# A minibinder for an archaeal DUF1699 family protein

A methionine on one helix of the target, an archaeal DUF1699 family protein, sits amid side chains from both ends of a 63-residue, three-helix minibinder. The structures and binding outcomes described here are all computed rather than measured, and may be mistaken.

Target sequence: MKIRVVSSKDEIMLLSSDERIVHLAFRPSDKDIFSLIKTCPGIKAIHVPCSYEKTISRSIRMFLNMQNIALLEGDVWGHRKDINEYYEIKKSFIDRINELKNEGNNEKEIFKKMKKETRLSQDLINYIIDS

Starting binder: GLSIEEQAQLHVEGFANYLTAHLENPDSSDKSADEVFEEFEAEARKTGDKEAVKLFREKFESN

A model of the two together, with the target as the first chain:
């Protein structure tokens, strides 16, 4: 799974229309989020740092919910944008999450077990489980 | 007739369309999305069913 990392509002306009999951490494305005959705009409999730996620307005949250776009809080720990525009989640972690789901674990139990191997957020793990 | 829930959902959809038009218009004011919501709700309160508008507000507050 790959997450496109975006570090400024000016970068939004340069995104491929095919991006499905985007991380905003800056504090987005209402218009930034709208511009992102317009640029990437197939977007499924917007991933933001916890501090920035808390400032997203109720109206924008309602709008995202109506568009079936997930709003996920989390960090892209250890990501180096100068090396790779994407934060990559190893297939082995996706497979492990699905294995734990098939064993009957709930979302909180899966998060606890995955913390031993990865720094993925609860929101991002829940998104992977629901995919 | 529409139920109260169905009417509130129509208000939610109407707001989404109104917000889209605001954000797409380069000549629009710099109102925040929440300011646009308050304008839309005020208009909905003039003609809408009171319980439906109350439920619409509650859906907004839960976000």
């Amino acid at each position: 799974m790959k997450i496109r990392v975006v570090s400024s509002k000016d970068e939004i306009m340069l995104l491929s229309s095919d991006e499905r999951i985007v991380h905003l490494a800056f504090r987005p305005s209402d218009k930034d989020i709208f511009s992102l959705i317009k640029t990437c009409p197939g977007i499924k999730a917007i991933h933001v740092p916890c501090s920035y996620e808390k400032t997203i307005s109720r109206s924008i949250r309602m709008f995202l919910n109506m568009q079936n776009i997930a709003l996920l809080e989390g960090d892209v720990w250890g990501h180096r944008k100068d090396i790779n525009e994407y934060y990559e989640i190893k297939k082995s972690f996706i497979d492990r999450i699905n294995e734990l789901k098939n064993e009957g674990n709930n979302e909180k139990e899966i998060f606890k077990k995955m913390k031993k191997e990865t720094r993925l957020s609860q929101d991002l793990i829940n998104y992977i489980i629901d995919s | 007739g529409l139920s109260i829930e169905e009417q509130a959902q129509l208000h939610v959809e109407g707001f989404a369309n109104y917000l889209t038009a605001h954000l797409e218009n380069p000549d629009s004011s710099d109102k925040s999305a929440d300011e646009v919501f308050e304008e839309f709700e005020a208009e909905a309160r003039k003609t809408g069913d009171k319980e439906a508008v109350k439920l619409f507000r509650e859906k907004f507050e839960s976000n």

That methionine is target Met62, and the binder surrounds it with Val12 and Phe15 from helix 1, Phe60 from helix 3 and the terminal Asn63. Helix 1 also lies against target Met66, Phe63, Phe34 and Lys31. From helix 2, binder Ala33 and Asp34 hydrogen-bond to target Ser59. Each mutant is made from, and compared with, the working design, meaning the best sequence so far.

1. Ala21Asn/Ser32Gly scores level with the starting design, which remains the working design. Binder position 21, in helix 1, has no lasting contact with the target as either residue. In the following loop, serine and glycine at position 32 both merely graze target Asp30, so the interface changes little.

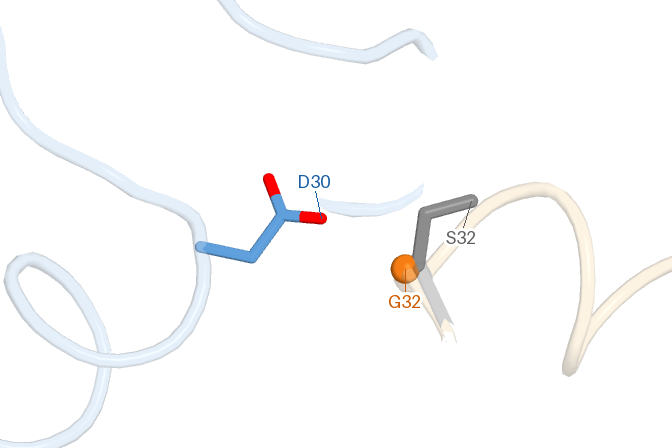
Ser32Gly beside target Asp30, with the old side chain in gray, the new residue in orange and the target in blue. Dashes in these pictures mark polar contacts in a single prediction; the text goes by what most predictions agree on, which may be fewer bonds.

2. Glu24Pro scores below the working design and is dropped. The helix 1 glutamate rests against target Phe34 and forms a salt bridge with Lys38, whereas proline only brushes that lysine. Binder Leu19 also takes over from Thr20 against Phe34. The lost charge pair may matter, as may proline's tendency to disrupt a helix.

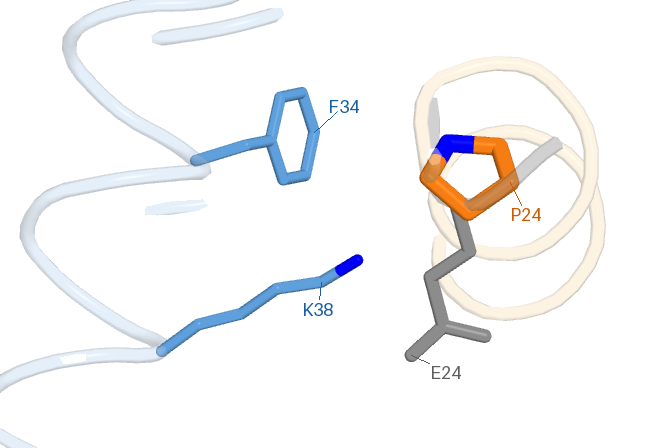
Glu24Pro with target Phe34 and Lys38.

3. The double mutant Glu13Val/Asp34Glu scores far below the working design. Beforehand, Glu13 in helix 1 lies against target Met66, and Asp34 in helix 2 hydrogen-bonds to both the backbone and side chain of target Ser59. The mutant cannot be placed reliably on the target. Glutamate's extra carbon could spoil the hydrogen-bond geometry, but either substitution may be responsible.

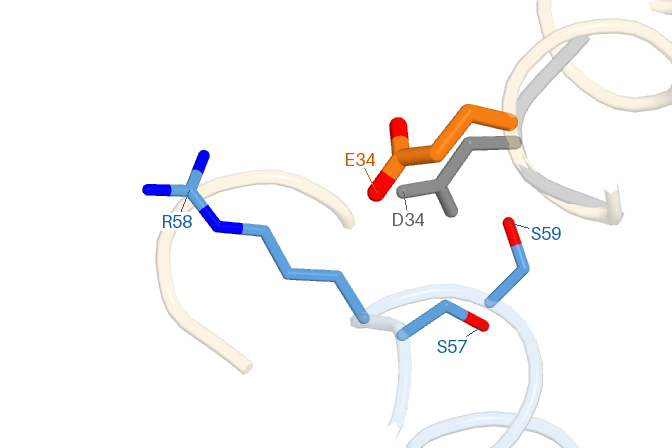
Asp34Glu with target Ser57, Arg58 and Ser59.

4. With Ala16Leu/Leu19Ile, both in helix 1, the binder scores far below the working design. Leu16 meets target Phe63 and Met66 just as alanine does, while Ile19 gives up a faint touch on target Ser59. Nearby, binder Glu13 loses Met66 and Phe15 loses Met62, although contacts appear at target Asp30 and Lys31. Added bulk at position 16 may shift the helix, but the isoleucine could also contribute.

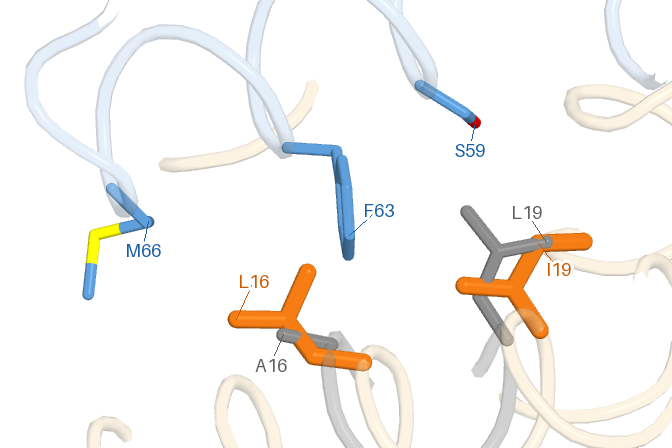
Ala16Leu/Leu19Ile with target Ser59, Phe63 and Met66.

5. Glu61Ala, in helix 3, scores below the working design. The glutamate's backbone hydrogen-bonds to target Arg58, which alanine hardly reaches. Binder Ala33 and Asn63 also lose packing against target Asp30 and Arg61, respectively. Since alanine has the same backbone atoms, the effect is probably indirect, perhaps through the removal of negative charge near the arginine.

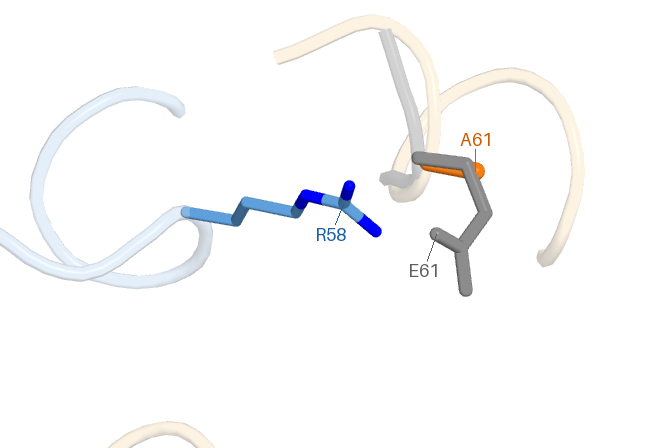
Glu61Ala beside target Arg58.

6. Ser62Ala/Asn63Gln scores above the working design, and both substitutions are carried forward. The terminal glutamine keeps asparagine's contacts with target Arg58, Arg61 and Met62 and adds a hydrogen bond to the Met62 backbone. In helix 3, binder position 62 loses its light touch on Arg58, and Glu61 loses its backbone bond there. Glutamine's longer reach is a plausible cause of the gain, though neither substitution is tested alone.

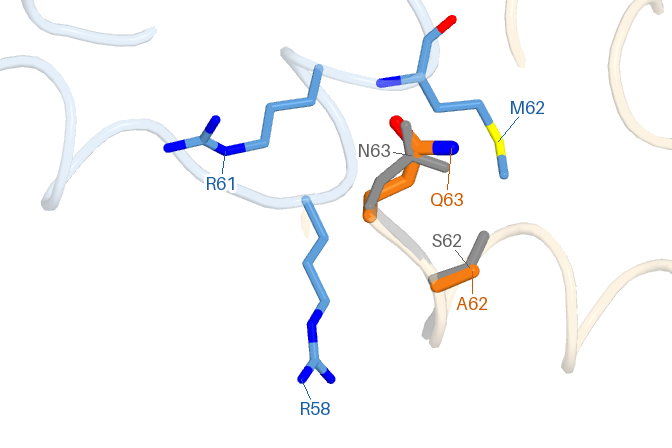
Ser62Ala/Asn63Gln with target Arg58, Arg61 and Met62.

7. Ala16Ser scores about even with the new working design and is not adopted. Alanine at this helix 1 position touches target Phe63 and Met66, while serine retains only Phe63, and binder Ala33 stops packing against target Asp30. A side chain of nearly the same size seems to be tolerated despite these losses.

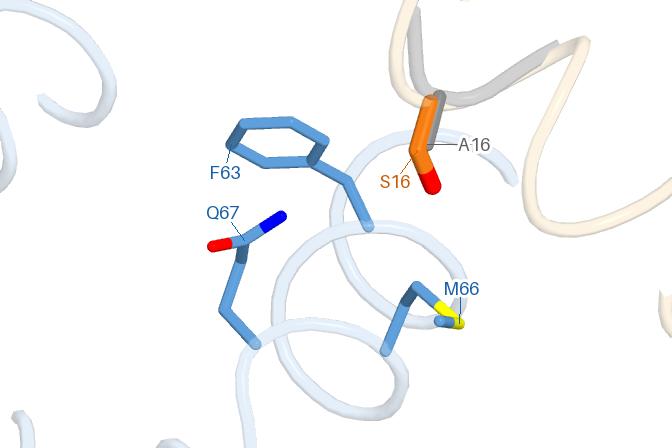
Ala16Ser with target Phe63, Met66 and Gln67.

8. Leu19Gln puts the score far below that of the working design. In that design, the helix 1 leucine now lies against target Phe63, but with glutamine no dependable complex emerges. This single substitution suggests that the position needs a nonpolar side chain, since burying an amide without hydrogen-bond partners is costly.

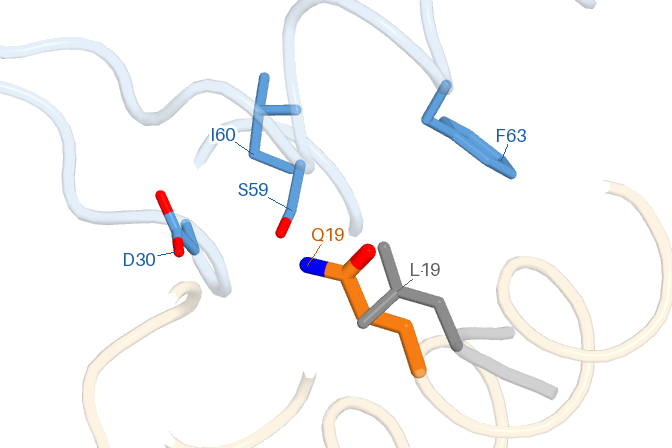
Leu19Gln with target Asp30, Ser59, Ile60 and Phe63.

9. The Ala16Asp mutant scores below the working design. Aspartate keeps alanine's contact with target Phe63, loses Met66 and gains a hydrogen bond to target Gln67. That bond probably fails to repay the cost of stripping water from a charged group beside a hydrophobic patch.

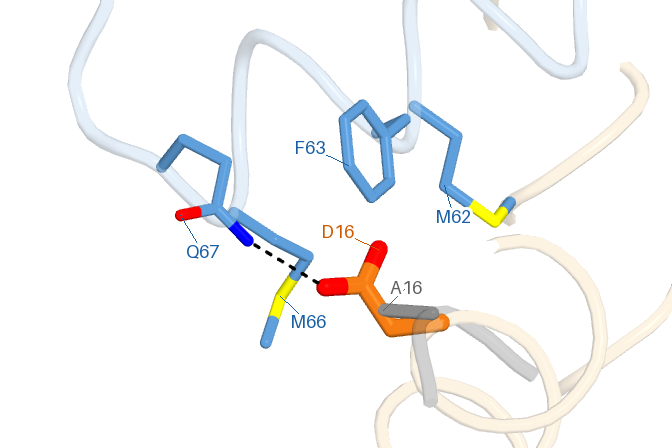
Ala16Asp with target Met62, Phe63, Met66 and Gln67.

10. Phe60His scores above the working design and becomes part of it. Both rings pack from helix 3 against target Arg58, Ser59 and Met62, but histidine also hydrogen-bonds to Ser59. Next door, binder Glu61 trades a salt bridge with Arg58 for a backbone hydrogen bond. Histidine appears to suit this partly polar spot by keeping a flat ring while offering the serine a partner.

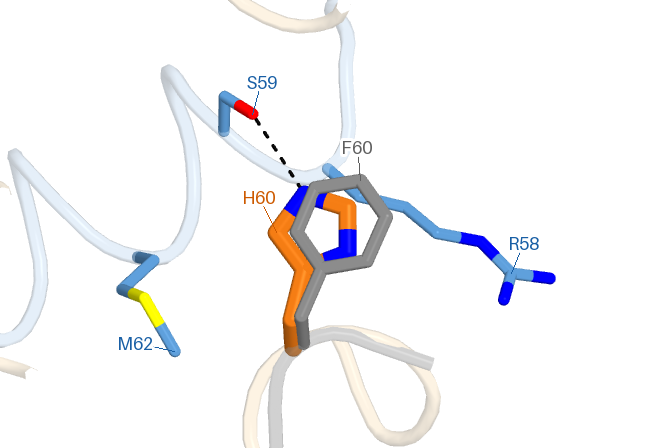
Phe60His with target Arg58, Ser59 and Met62.

11. Together, Ala16Met/Phe56Asn score below the working design. Binder Ala16 by now touches only target Phe63, whereas methionine spreads across Met62, Phe63 and Met66. Binder Glu13 loses Met66 and contacts form at target Asp30 and Lys31, echoing the Leu16 mutant and again suggesting a shifted helix. Position 56, in helix 3, only skims target Met62 either way, though asparagine there could affect the binder's own fold.

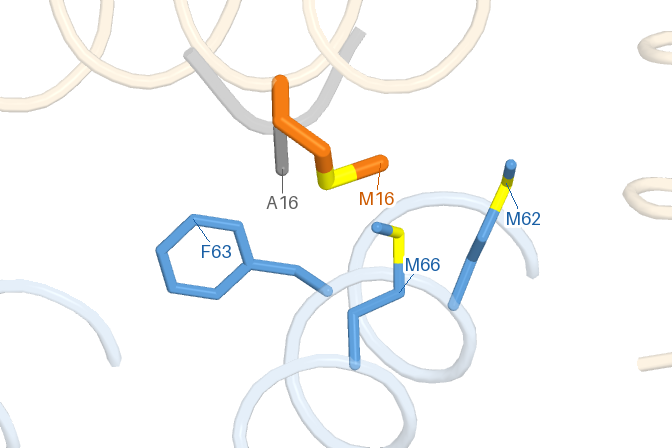
Ala16Met with target Met62, Phe63 and Met66.

12. Ala16Ser, now made alongside His60, scores on a par with the working design, so alanine stays. This time serine exchanges target Phe63 for Met66 and hydrogen-bonds to Gln67, while binder Leu23 gains contact with target Lys31. An extra hydrogen bond does not necessarily improve predicted binding.

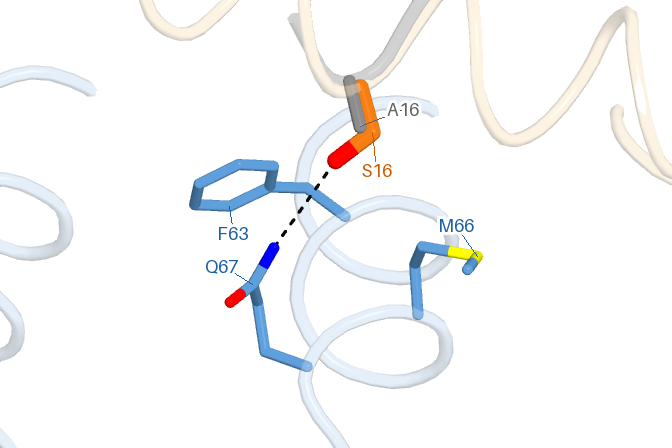
Ala16Ser beside target Phe63, Met66 and Gln67.

13. Phe56Leu leaves the score essentially unchanged and is not kept. Either side chain makes only glancing contact from helix 3 with target Met62. The aromatic ring seems dispensable here, at least when another hydrophobic group replaces it.

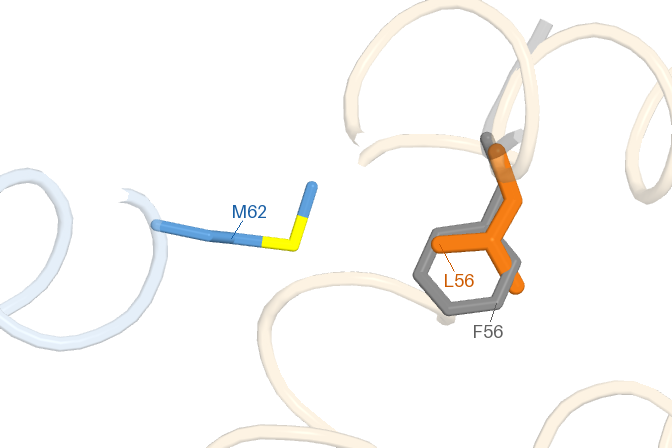
Phe56Leu beside target Met62.

14. Leu23Phe scores above the working design and is carried forward. Late in helix 1, leucine contacts target Phe34 alone, whereas phenylalanine covers Asp30, Lys31 and Phe34. Binder Leu19 also reaches Phe34, as Glu24 leaves it. The broad ring probably fills this surface better, pairing with the target's aromatic ring and the hydrocarbon portion of the lysine.

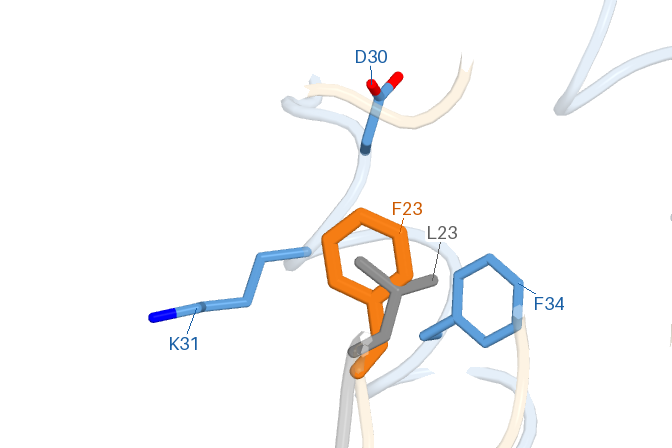
Leu23Phe with target Asp30, Lys31 and Phe34.

15. Lys59Ser scores level with the working design, which keeps its lysine. This helix 3 position scarcely touches target Met62 before or after, so its length and positive charge seem to contribute little.

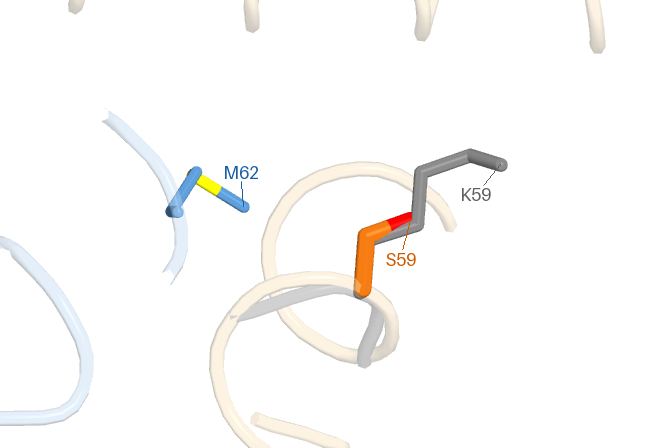
Lys59Ser beside target Met62.

16. Reversing the charge with Lys59Asp gives about the same score as the working design, and lysine again stays. Aspartate has the same marginal contact with target Met62. Tolerance of positive, neutral and negative residues fits a position that mostly faces solvent.

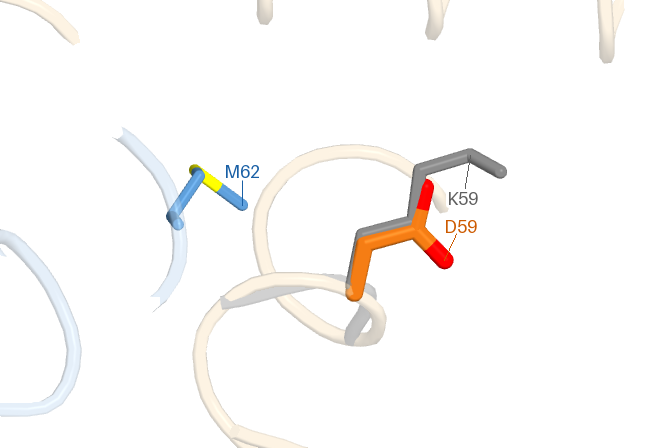
Lys59Asp beside target Met62.

17. Phe23Met/Glu61Gly scores below the working design. Methionine keeps target Lys31 and Phe34 but loses Asp30. Gly61 makes a backbone hydrogen bond to target Arg58, which Glu61 now only grazes, yet binder Gln63 loses its packing on Arg58 and Arg61 and its bond to Met62. New contacts, including a salt bridge from the binder's own Asp30 to target Lys31, apparently do not compensate. The missing ring, a helix 3 loosened by glycine, or both could explain the result.

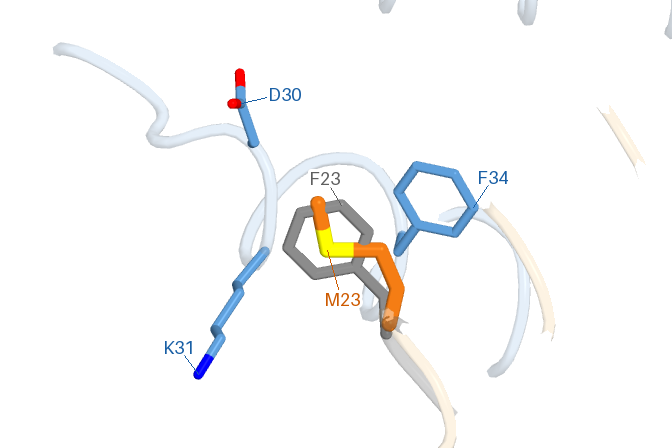
Phe23Met with target Asp30, Lys31 and Phe34.

18. For Phe23Arg, the score falls far below the working design's. Phenylalanine covers target Asp30, Lys31 and Phe34, but the arginine mutant has no trustworthy placement from which to read contacts. A positive charge is probably a poor match for the nonpolar Phe34 and the like-charged Lys31.

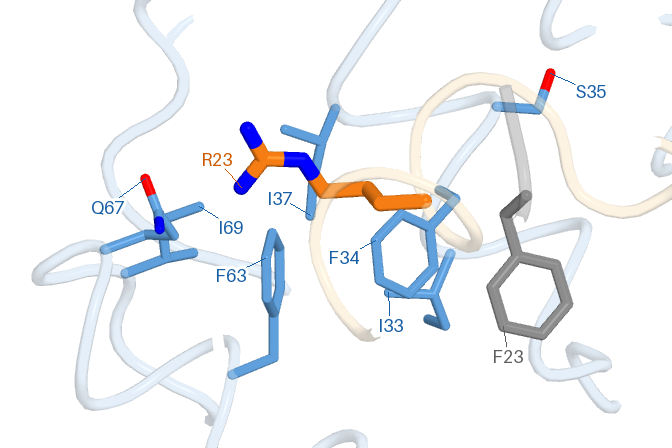
Phe23Arg, overlaid on the earlier design's pose, with target Ile33, Phe34, Ser35, Ile37, Phe63, Gln67 and Ile69.

19. Asp34Gln/Lys59Tyr scores far below the working design. Binder Asp34 hydrogen-bonds to target Ser59 and binder Lys59 just brushes target Met62, but the mutant's arrangement on the target is uncertain. Suspicion falls on the helix 2 substitution, because position 59 accepts serine and aspartate. Tyrosine is bulkier than either, however, and is not tested alone.

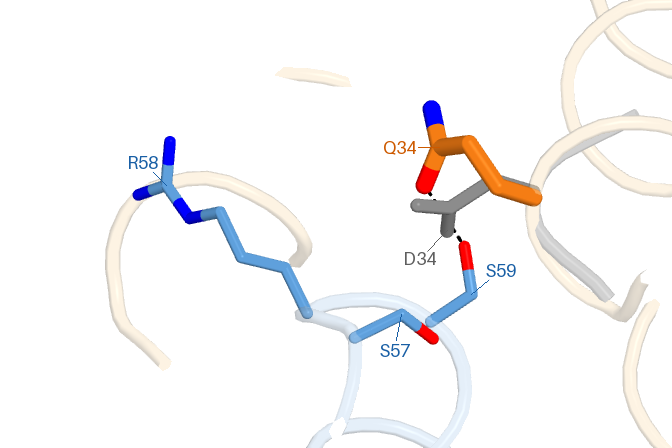
Asp34Gln with target Ser57, Arg58 and Ser59.

The best design overall is mutant 14, which carries Leu23Phe/Phe60His/Ser62Ala/Asn63Gln. It scores far above the starting design, and its interface is predicted with confidence.

Final binder: GLSIEEQAQLHVEGFANYLTAHFENPDSSDKSADEVFEEFEAEARKTGDKEAVKLFREKHEAQ

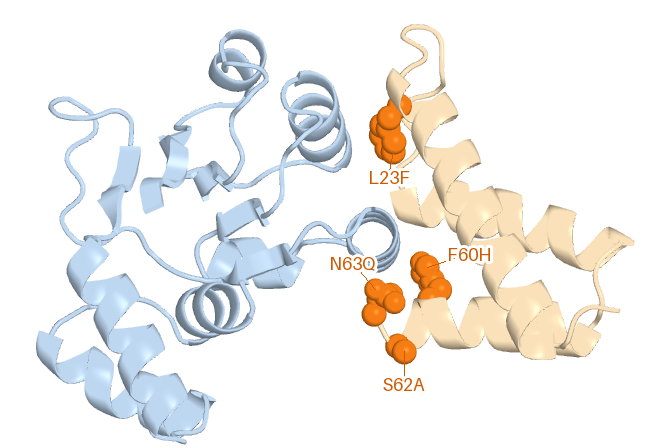
The final complex, with the target in pale blue, the binder in pale orange and side chains that differ from the start as orange spheres.

Against this target, the predictions favor a largely nonpolar face on helix 1, with side chains sized to their positions. Binder Val12, Glu13 and Phe15 cover the region around target Met62 and Met66, though none is varied alone. Position 16, facing target Phe63, does best small and uncharged, as alanine or serine. Leucine at 19 spans target Phe34 and Phe63, and phenylalanine is preferred at 23, over target Asp30, Lys31 and Phe34.

Beside this face, the predictions favor well-placed hydrogen bonds. The binder's Ala33 backbone, Asp34 and His60 converge on target Ser59, and Gln63, introduced together with Ala62, reaches the backbone of target Met62. Keeping Asp34 looks prudent, although both of its replacements come with a second substitution. Glutamate is also worth retaining at binder position 61, near target Arg58.

The changes to avoid, according to the predictions, are charge and probably bulk at binder position 16, a polar amide at 19, arginine at 23 and proline at 24. Positions 21, 32, 56 and 59 lie at or beyond the edge of the interface and accept some changes, but none tried there improves predicted binding.